**Seminar notes: fitting a nanobody to a mixed-charge surface on the acetolactate synthase small subunit**

How does a binder grip a surface that is acidic in one spot, basic in the next and greasy in between? That was the problem posed by our target, the acetolactate synthase small subunit from Agathobaculum, possibly a single domain of it. This subunit is the regulatory partner of an enzyme in branched-chain amino acid synthesis. The binder was a nanobody, numbered here straight along its chain.

Target sequence: MVLEQIMKQLAKLEEVMHVVHLEEDSSCCSELVFVKLHTPDGGVRSDIRQLCDLYGARVVDTQESEIIIELSEVPSRIDAFLDVISNFKILEMSRSGVTAIEK

Starting nanobody: EVQLVESGGGLVQPGGSLRLSCTASGMLSSILDMGWYRQAPGNQRELAATITRGGYTFYADSVKGRFTISRDKNTVYLQMNSLKPEDTAVYYCHLSRLIGGTRIPNYWGQGTQVTVSS

Folding the sequences together gives this model.
């Protein structure tokens, strides 16, 4: 049930991200985010891993009831990811800010 | 600004029940988790129950099986059954928000007293 709802949100976000990628940009930019999430059971952990696979995010640490994930992407894709991941219990979050270089 | 309006506290005998409610004023889309913390005199504020935007629920071990958290949009409810004297505390409505990609971890209500006494 929760996963199905998340998949609907992902479909909407993919459309928005496609539009953002079509914009011309005179710079290459990237941003890194870490998100720590509460994982009280294997079902929640599995849902998060599937979402990470869809977005290209990495699981960087696993504890008994917590998981830390990392995504490096353009800021608009980071924001889209955070909107979907916010359906879970976010314990902590750290964003690097944008790093850019002219083309 | 977000304001939290709590209700439902009071005095109850051991084994009794109470239902707390809390309504958040403000932008629904920015609210993440909502829930309840409690603070007994001389103790630190501790989590009782939370519910996420996605409907995941989390309970302190001391209340599992007796308390049930639920949420309807920007209103959170805590059904407290089989109350014990140890549940006596001020219960604070709590939420967190995500605004512009930044997590804001703590918004607190004024608190409502729950007293379980013979």
């Amino acid at each position: 049930m929760v996963l199905e709802q998340i998949m609907k949100q992902l479909a909407k976000l993919e459309e928005v991200m496609h539009v953002v990628h079509l914009e011309e940009d005179s710079s290459c930019c990237s941003e890194l985010v870490f998100v720590k999430l509460h994982t009280p059971d294997g079902g929640v952990r599995s849902d998060i891993r599937q979402l990470c696979d869809l977005y290209g995010a990495r699981v960087v640490d696993t504890q008994e009831s917590e998981i830390i994930i990392e995504l490096s992407e353009v800021p608009s894709r980071i924001d889209a990811f955070l909107d979907v991941i916010s359906n879970f219990k976010i314990l902590e979050m750290s964003r690097s800010g944008v790093t850019a270089i002219e083309k | 600004e977000v304001q939290l309006v709590e209700s439902g506290g009071g005095l109850v005998q051991p084994g009794g029940s109470l239902r707390l409610s809390c309504t958040a004023s403000g932008m629904l889309s920015s609210i993440l988790d909502m829930g309840w913390y409690r603070q007994a005199p001389g103790n630190q504020r501790e989590l009782a129950a939370t519910i996420t935007r996605g409907g995941y629920t989390f309970y302190a071990d001391s209340v599992k099986g007796r308390f049930t958290i639920s949420r309807d949009k920007n209103t959170v409810y805590l059904q407290m059954n089989s109350l014990k004297p140890e549940d006596t505390a001020v219960y604070y409505c709590h939420l967190s928000r995500l605004i512009g990609g930044t997590r804001i971890p703590n918004y607190w209500g004024q608190g409502t007293q729950v007293t379980v006494s013979s």

On the target, Asp79, Asp83 and Glu31 offered negative charge, Lys89 and Arg95 positive charge, and Val44, Phe88, Ile90 and Met93 greasy surface. The starting nanobody met them with all three of its variable loops, CDR1 to CDR3. Everything that follows, structures and outcomes alike, was computed by a structure prediction model and its interface score, not measured. Each design was compared with the reference, the best design so far.

The first design carried three mutations: Gly54 to Thr and Tyr56 to Met in CDR2, and Gly101 to Arg in CDR3. Gly54 shared a backbone-to-backbone hydrogen bond with target Asn87. Tyr56 lay against Val2, Val44 and Phe88 and hydrogen-bonded to Asp47, while the backbone of Gly101 bonded to Arg95. In this variant, the predicted bond with the target was weaker than in the reference, which stayed in place. The model gave no trustworthy placement, so new contacts can't be read. Met is greasy but can't replace Tyr's hydrogen bond to Asp47, which may have contributed.

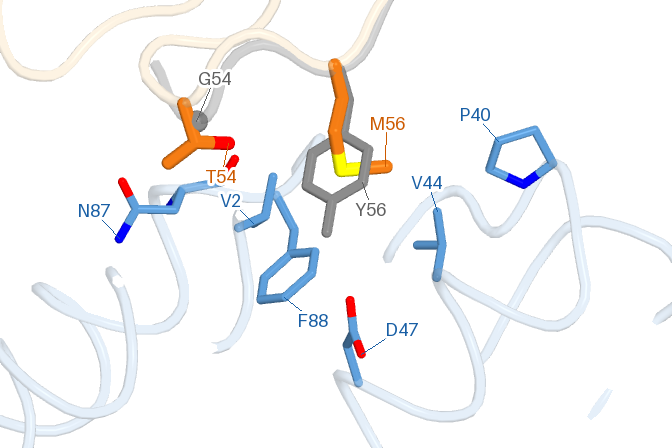
Tyr56 to Met and Gly54 to Thr laid onto the earlier design's pose, old side chains gray, new ones orange, and target residues including Val44, Asp47, Asn87 and Phe88 blue. In every panel, a dashed line is a polar contact in that particular model; the description keeps to bonds found in a majority of the models.

Next came Phe58 to Tyr in CDR2, together with Gly101 to Arg again. Phe58 covered His38, Pro40 and Lys89 of the target; Gly101 made its backbone bond to Arg95. In this variant, the predicted interaction was weakened, and the reference stood. Its pose was also unreliable, and the old contacts don't tell us which mutation was at fault.

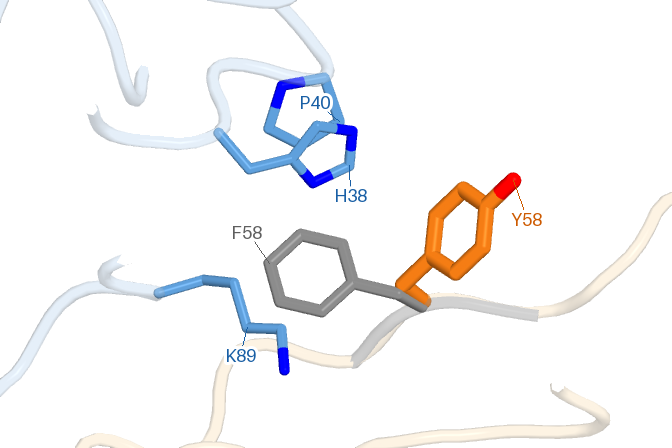
Phe58 to Tyr laid onto the earlier design's pose, with target His38, Pro40 and Lys89.

The third design paired two CDR2 mutations, Arg53 to Tyr and Tyr56 to Ile. Arg53 formed a salt bridge with Asp83 and a hydrogen bond with Ser86; Tyr56 had the contacts already described. Relative to the reference, predicted binding deteriorated, so neither mutation was kept. The model was unsure where the variant sat. A likely factor is that Tyr has no positive charge to offer Asp83.

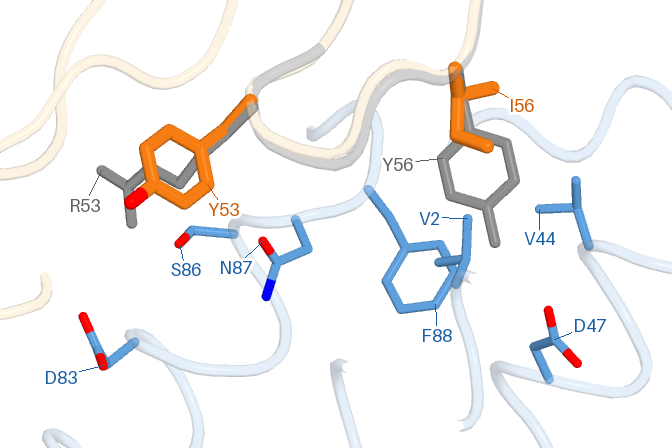
Arg53 to Tyr and Tyr56 to Ile laid onto the earlier design's pose, with target residues including Val44, Asp47, Asp83 and Ser86.

We then looked at Asp33 to Phe in CDR1, Tyr56 to Arg in CDR2 and Gly100 to Asp in CDR3. Asp33 made a salt bridge with Lys89, Tyr56 held its greasy patch and Asp47, and Gly100 only grazed Arg95. On this prediction, the three together would make binding weaker; the reference was unchanged. No dependable contacts emerged. Phe can't pair with the charge on Lys89, which probably hurt, though the other two changes may have hurt as well.

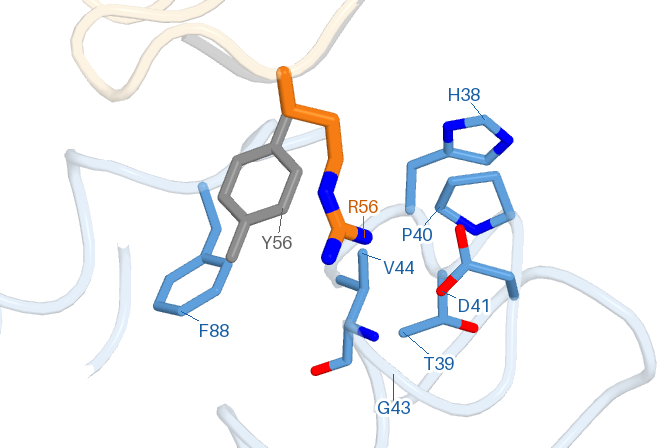
Tyr56 to Arg laid onto the earlier design's pose, with target residues including His38, Pro40, Val44 and Phe88.

The next pair was Thr52 to Ile in CDR2 and Gly101 to Tyr in CDR3. The side chain of Thr52 hydrogen-bonded to the backbone of Asn87 and rested on Phe88 and Lys89; Gly101 used its backbone on Arg95. Relative to the reference, the pair seemed to disfavor complex formation in the model, and it was dropped. The predicted pose was too uncertain to interpret. Ile has no hydroxyl with which to replace Thr's hydrogen bond, a plausible part of the cost.

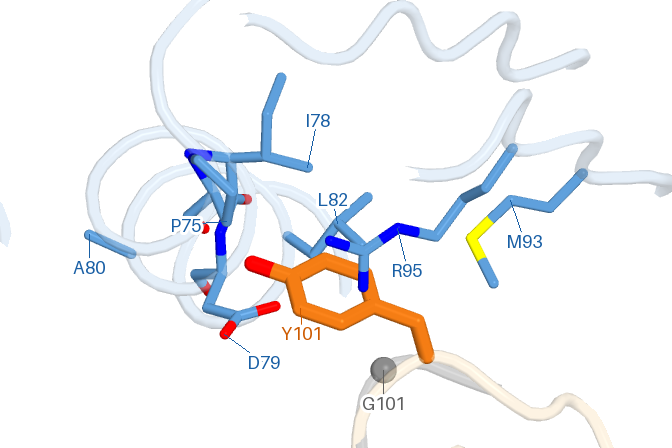
Gly101 to Tyr laid onto the earlier design's pose, with target residues including Asp79, Leu82, Met93 and Arg95.

Two conservative mutations followed: Gly54 to Ser and Arg103 to Lys. Gly54 had its backbone bond with Asn87. Arg103, in CDR3, reached the backbone of Ile90 and Leu91 with its side chain and lay on Ile90. In this variant, the bond with the target was predicted to be weaker than in the reference, which we retained. Again the placement was doubtful. Lys keeps the charge and can still hydrogen-bond, so the contacts don't explain this result.

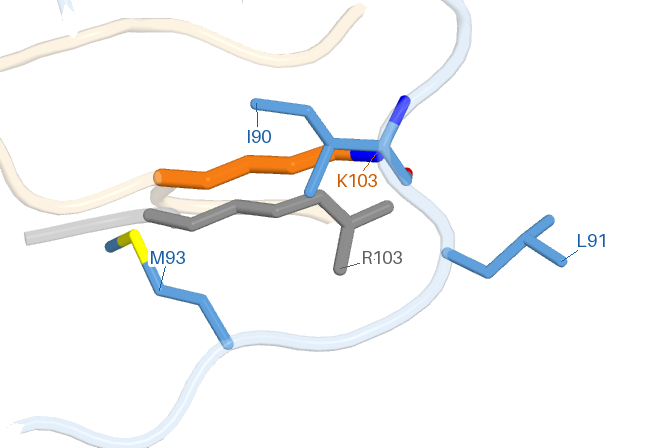
Arg103 to Lys laid onto the earlier design's pose, with target Ile90, Leu91 and Met93.

The seventh design combined Gly101 to Arg with Arg103 to Asn. The residues replaced were the Gly with the backbone bond to Arg95 and the Arg that reached Ile90 and Leu91. In this variant, the predicted interaction was strengthened, and both mutations entered the reference. Arg101 formed a salt bridge with Glu31 and lay along Arg95 despite their like charges, while Asn103 touched nothing steadily. Elsewhere, Arg53 gained a bond to the backbone of Asp83, and Phe58 reached Val44. The Glu31 bridge may have offset the repulsion from Arg95, but the two mutations can't be separated.

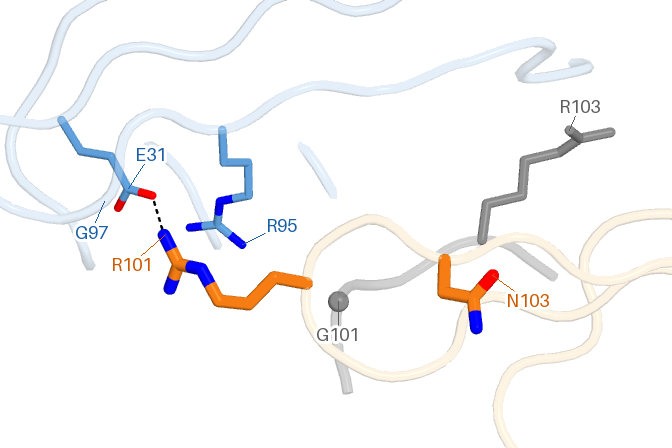
Gly101 to Arg and Arg103 to Asn, the old binder laid onto the new pose, with target Glu31, Arg95 and Gly97.

On that new reference, we examined Thr52 to Ala and Phe58 to Leu. Thr52 still bonded to the backbone of Asn87, and Phe58 now covered His38, Pro40, Val44 and Lys89. For this design, predicted binding deteriorated sharply, and the reference remained. There was no reliable pose. Ala loses the hydroxyl and Leu the aromatic ring, and either loss could matter.

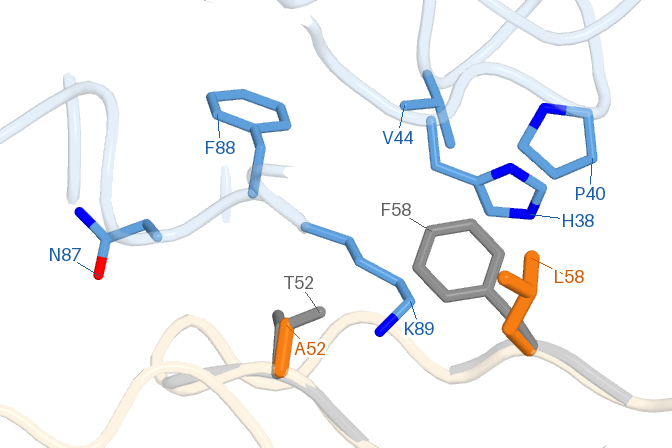
Phe58 to Leu and Thr52 to Ala laid onto the earlier design's pose, with target residues including His38, Val44, Asn87 and Lys89.

Then came Asp33 to Glu and Thr50 to Glu, both facing Lys89. Asp33 held it by a salt bridge; Thr50, in CDR2, simply rested on it. On this prediction, the pair would make binding no different, and it was not carried forward. Glu33 kept contact with Lys89 but lost the salt bridge, while Glu50 formed one. One acid apparently stood in for the other.

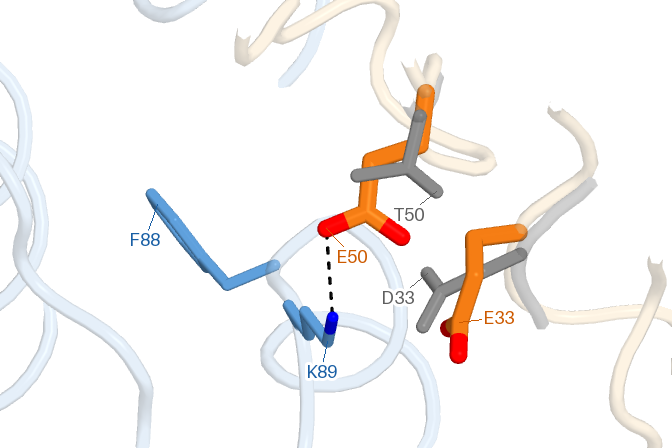
Thr50 to Glu and Asp33 to Glu, with target Phe88 and Lys89.

The same Asp33 was next changed to Tyr, alongside Tyr56 to Asn. At stake were the salt bridge to Lys89 and Tyr56's contacts with Val2, Val44, Phe88 and Asp47. Relative to the reference, these mutations seemed strongly to disfavor complex formation in the model, and they were rejected. The variant's pose couldn't be trusted. Tyr brings no negative charge to Lys89, and Asn is a small, polar replacement beside greasy Val44.

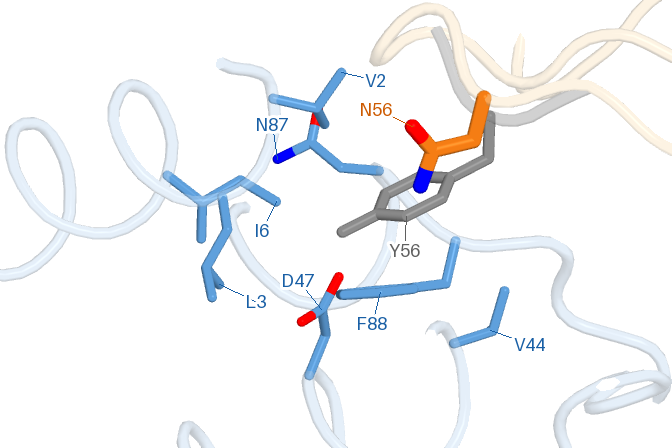
Tyr56 to Asn laid onto the earlier design's pose, with target residues including Val2, Val44, Asp47 and Phe88.

The following design carried Arg53 to Lys and Phe58 to Tyr. Arg53 paired with Asp83 and lay on Ser86; Phe58 covered His38, Pro40, Val44 and Lys89. In this variant, the predicted bond with the target was about as strong as in the reference, which didn't change. Lys53 kept the salt bridge, and Tyr58 kept His38 and Pro40. Gly54 lost its bond to Asn87, while Thr52 gained contact with that residue. Retained charge and a retained ring plausibly explain the tie.

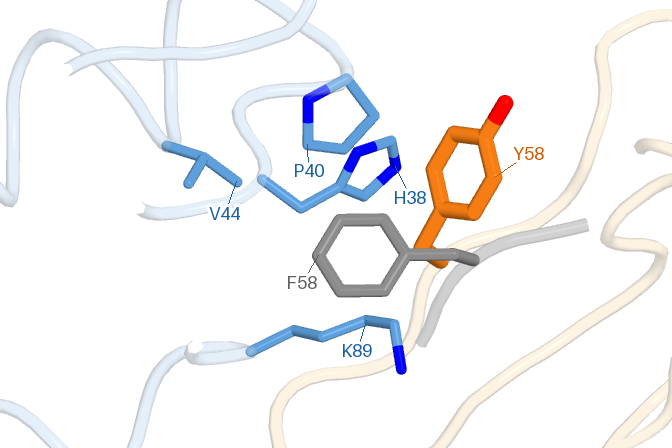
Phe58 to Tyr, with target His38, Pro40, Val44 and Lys89.

Three mutations came next: Asp33 to Glu, Tyr56 to Phe and Leu98 to Glu. Asp33 bridged to Lys89, Tyr56 combined greasy contact with its bond to Asp47, and Leu98, in CDR3, lay against Met93. In this variant, the predicted interaction was greatly weakened, so the reference was kept. No contacts could be assigned with confidence. A charged Glu is a poor replacement for Leu beside Met93, though Phe56 also lacks the hydroxyl that bonded to Asp47.

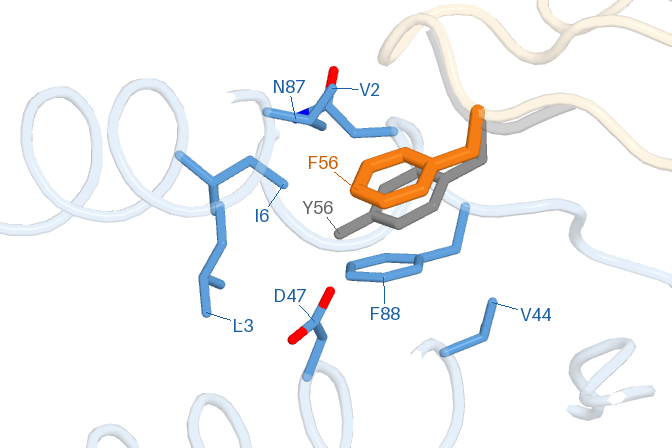
Tyr56 to Phe laid onto the earlier design's pose, with target residues including Val2, Val44, Asp47 and Phe88.

Phe58 to Tyr then returned, this time with Leu98 to Gly. Phe58 had its four target neighbors, and Leu98 had Met93. Relative to the reference, predicted binding deteriorated, and neither change was adopted. The binding pose was left unsettled. Gly has no side chain to cover Met93, so that loss is a reasonable suspect, but not an isolated one.

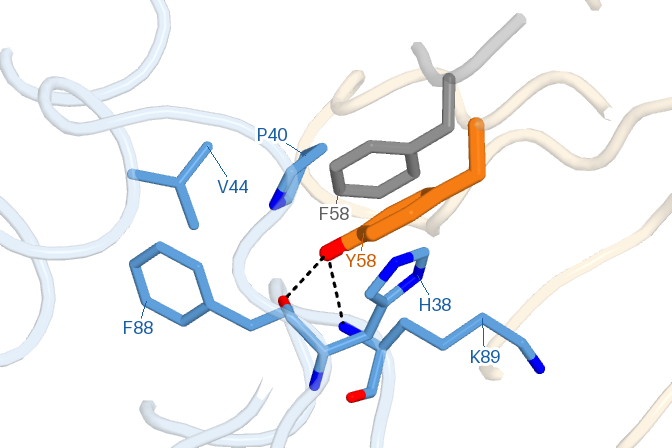
Phe58 to Tyr, with target His38, Pro40, Val44, Phe88 and Lys89.

Leu32 to Phe in CDR1 and Ile104 to Tyr in CDR3 made the next design. Leu32 came only marginally near Ser86, and Ile104 lay on Ile90. On this prediction, the mutations would make binding much weaker, and the reference held. The model found no convincing placement. Tyr is larger and more polar than Ile, which may not suit this greasy contact, but Phe32 could also have contributed.

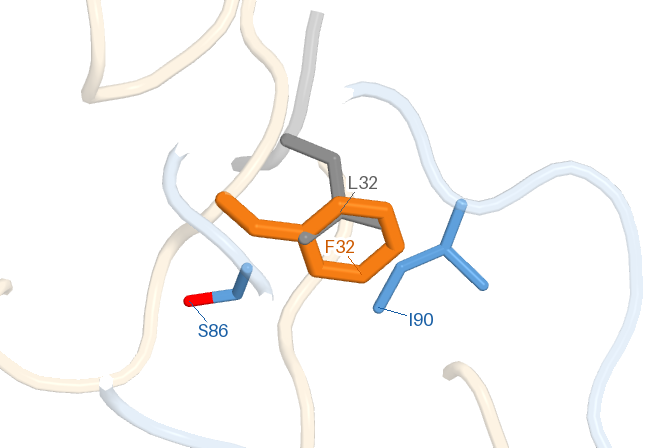
Leu32 to Phe, with target Ser86 and Ile90.

We next combined Ser30 to Lys in CDR1, Phe58 to Tyr in CDR2 and Thr102 to Tyr in CDR3. Ser30 had no steady contact, Phe58 had its usual patch, and Thr102 rested on Arg95. Relative to the reference, the trio seemed to favor complex formation in the model, and all three were carried forward. Tyr102 hydrogen-bonded to Glu31 and covered Arg95 and Gly97; Tyr58 bonded to the backbone of Lys89. Lys30 touched nothing steadily. Arg101 gave up its bridge to Glu31 but gained contact with Asp79 and a backbone bond to Arg95. Tyrosine's mix of ring and hydroxyl probably helped, without telling us which Tyr mattered more.

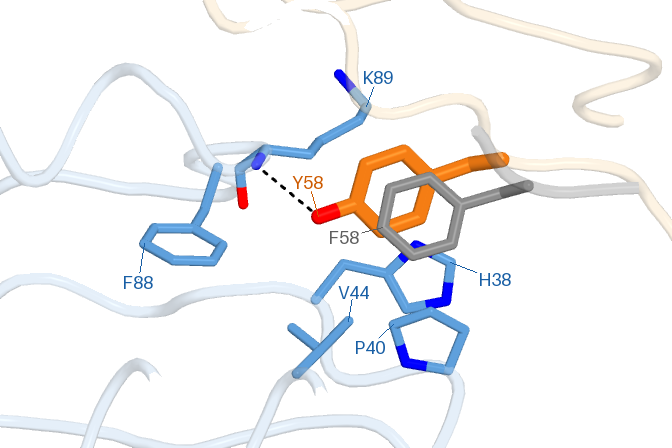
Phe58 to Tyr, with target His38, Pro40, Val44, Phe88 and Lys89.

From there, Leu32 went to Tyr and Arg53 to Gln. Leu32 made slight contact with Ser86 and Ile90; Arg53 bridged to Asp83 and hydrogen-bonded to its backbone and to Ser86. In this variant, the bond with the target was predicted to be much weaker than in the reference, which stayed. The pose was not dependable. Gln can hydrogen-bond but carries no charge for Asp83, a likely contributor.

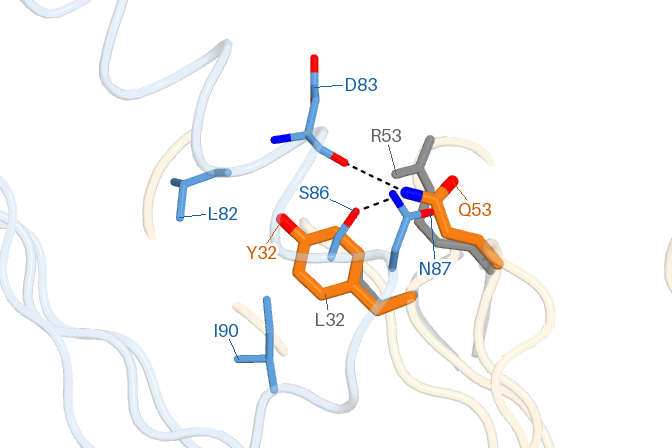
Arg53 to Gln and Leu32 to Tyr, with target residues including Asp83, Ser86, Asn87 and Ile90.

Two CDR3 residues without steady target contacts were mutated next, Arg97 to Gln and Asn106 to His. In this variant, the predicted interaction was greatly strengthened, and both mutations joined the reference. The side chain of His106 hydrogen-bonded to the backbone of Leu91, Gln97 still touched nothing, and Lys30 now formed a salt bridge with Asp83. Those two new polar contacts may account for part of the gain, though the pair can't be divided.

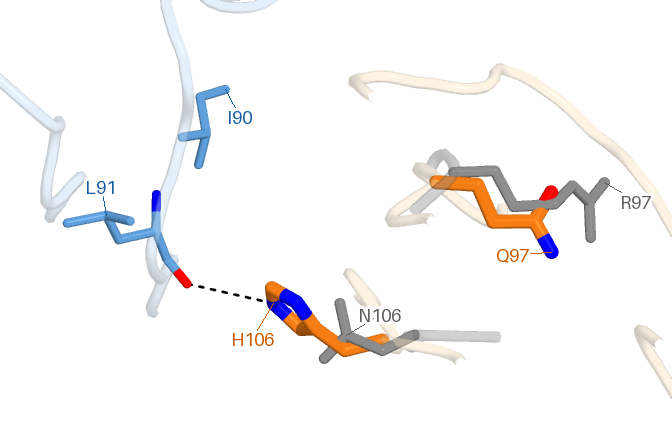
Asn106 to His and Arg97 to Gln, with target Ile90 and Leu91.

Thr57 to Ile, Ile104 to Leu and Pro105 to Lys followed. Only Ile104 had a steady contact, now with Met93. For this design, predicted binding persisted essentially unchanged, and the reference was left as it was. Leu104 touched Glu92 and Met93, and Leu98 regained Met93; residues 57 and 105 remained without steady contacts. Swapping one greasy side chain for another similar in size fits that result.

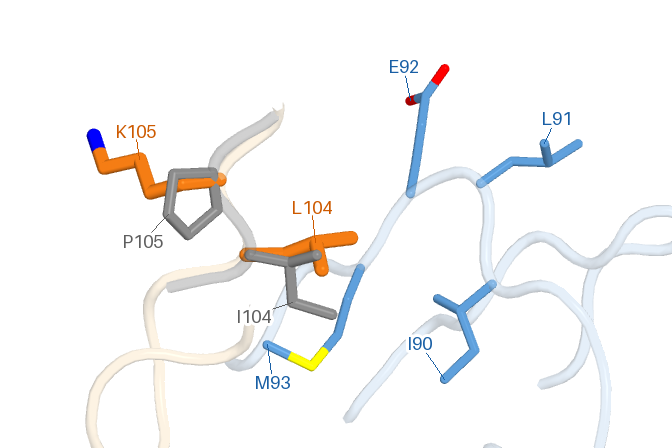
Ile104 to Leu and Pro105 to Lys, with target Ile90, Leu91, Glu92 and Met93.

The last design carried Asp33 to Ser, Arg53 to His and Tyr102 to Asp. These replaced the partner of Lys89, the partner of Asp83 and the Tyr that bonded to Glu31 and covered Arg95 and Gly97. On this prediction, the three would make binding much weaker, so they were discarded. No trustworthy pose resulted. Ser gives Lys89 no charge, and Asp102 would put a negative charge near Glu31; either could have contributed.

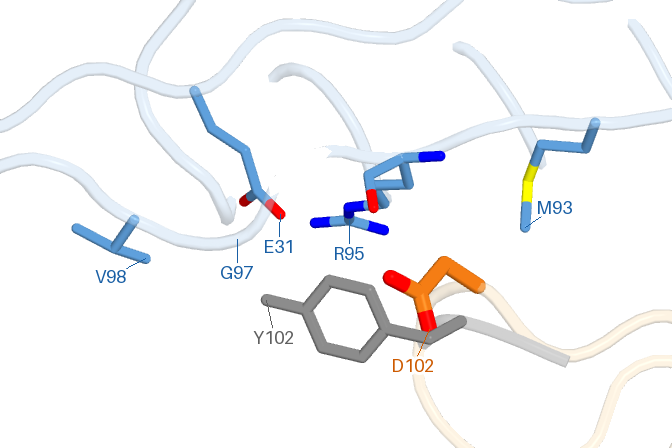
Tyr102 to Asp laid onto the earlier design's pose, with target residues including Glu31, Met93, Arg95 and Gly97.

That left the design with His106 and Gln97 as the overall best, predicted to bind far better than the starting nanobody. It also carried Lys30, Tyr58, Arg101, Tyr102 and Asn103.

Final nanobody: EVQLVESGGGLVQPGGSLRLSCTASGMLSKILDMGWYRQAPGNQRELAATITRGGYTYYADSVKGRFTISRDKNTVYLQMNSLKPEDTAVYYCHLSQLIGRYNIPHYWGQGTQVTVSS

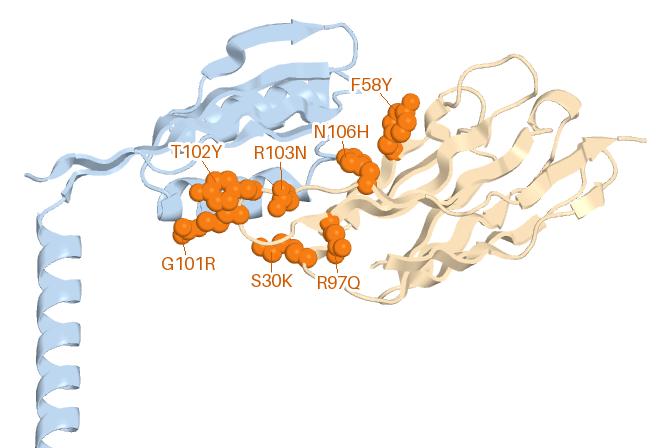
The whole final complex, target pale blue and binder pale orange, with the side chains that differ from the start as orange spheres.

So what does this target want from a binder? The predictions favor matching its charges first. Position 33 should offer an acid to Lys89: Phe, Tyr and Ser all appeared in weaker designs, and Glu held level only when position 50 was also Glu. Position 53 should offer a firm positive charge to Asp83: Lys held level, while Tyr, Gln and His came with losses. Lys30 can add a second positive charge there.

Position 52 favors Thr, whose side chain bonds to the backbone of Asn87. Position 56 favors Tyr near Val44, since every replacement tried fell in a weaker design. Position 58 favors an aromatic ring over His38 and Pro40, and Tyr served well there. In CDR3, greasy residues suit positions 98 and 104 near Met93, Tyr102 suits Glu31 and Arg95, and His106 can reach the backbone of Leu91. Arg101 looks context-dependent: it appeared in weaker designs with Arg103 and in stronger ones with Asn103.

What to avoid, on these predictions, is removing the charges that face Lys89 and Asp83, placing an acid beside Glu31, or trading greasy contacts near Met93 for charge or empty space. Most mutations were tested in company, so these are preferences to test, not rules.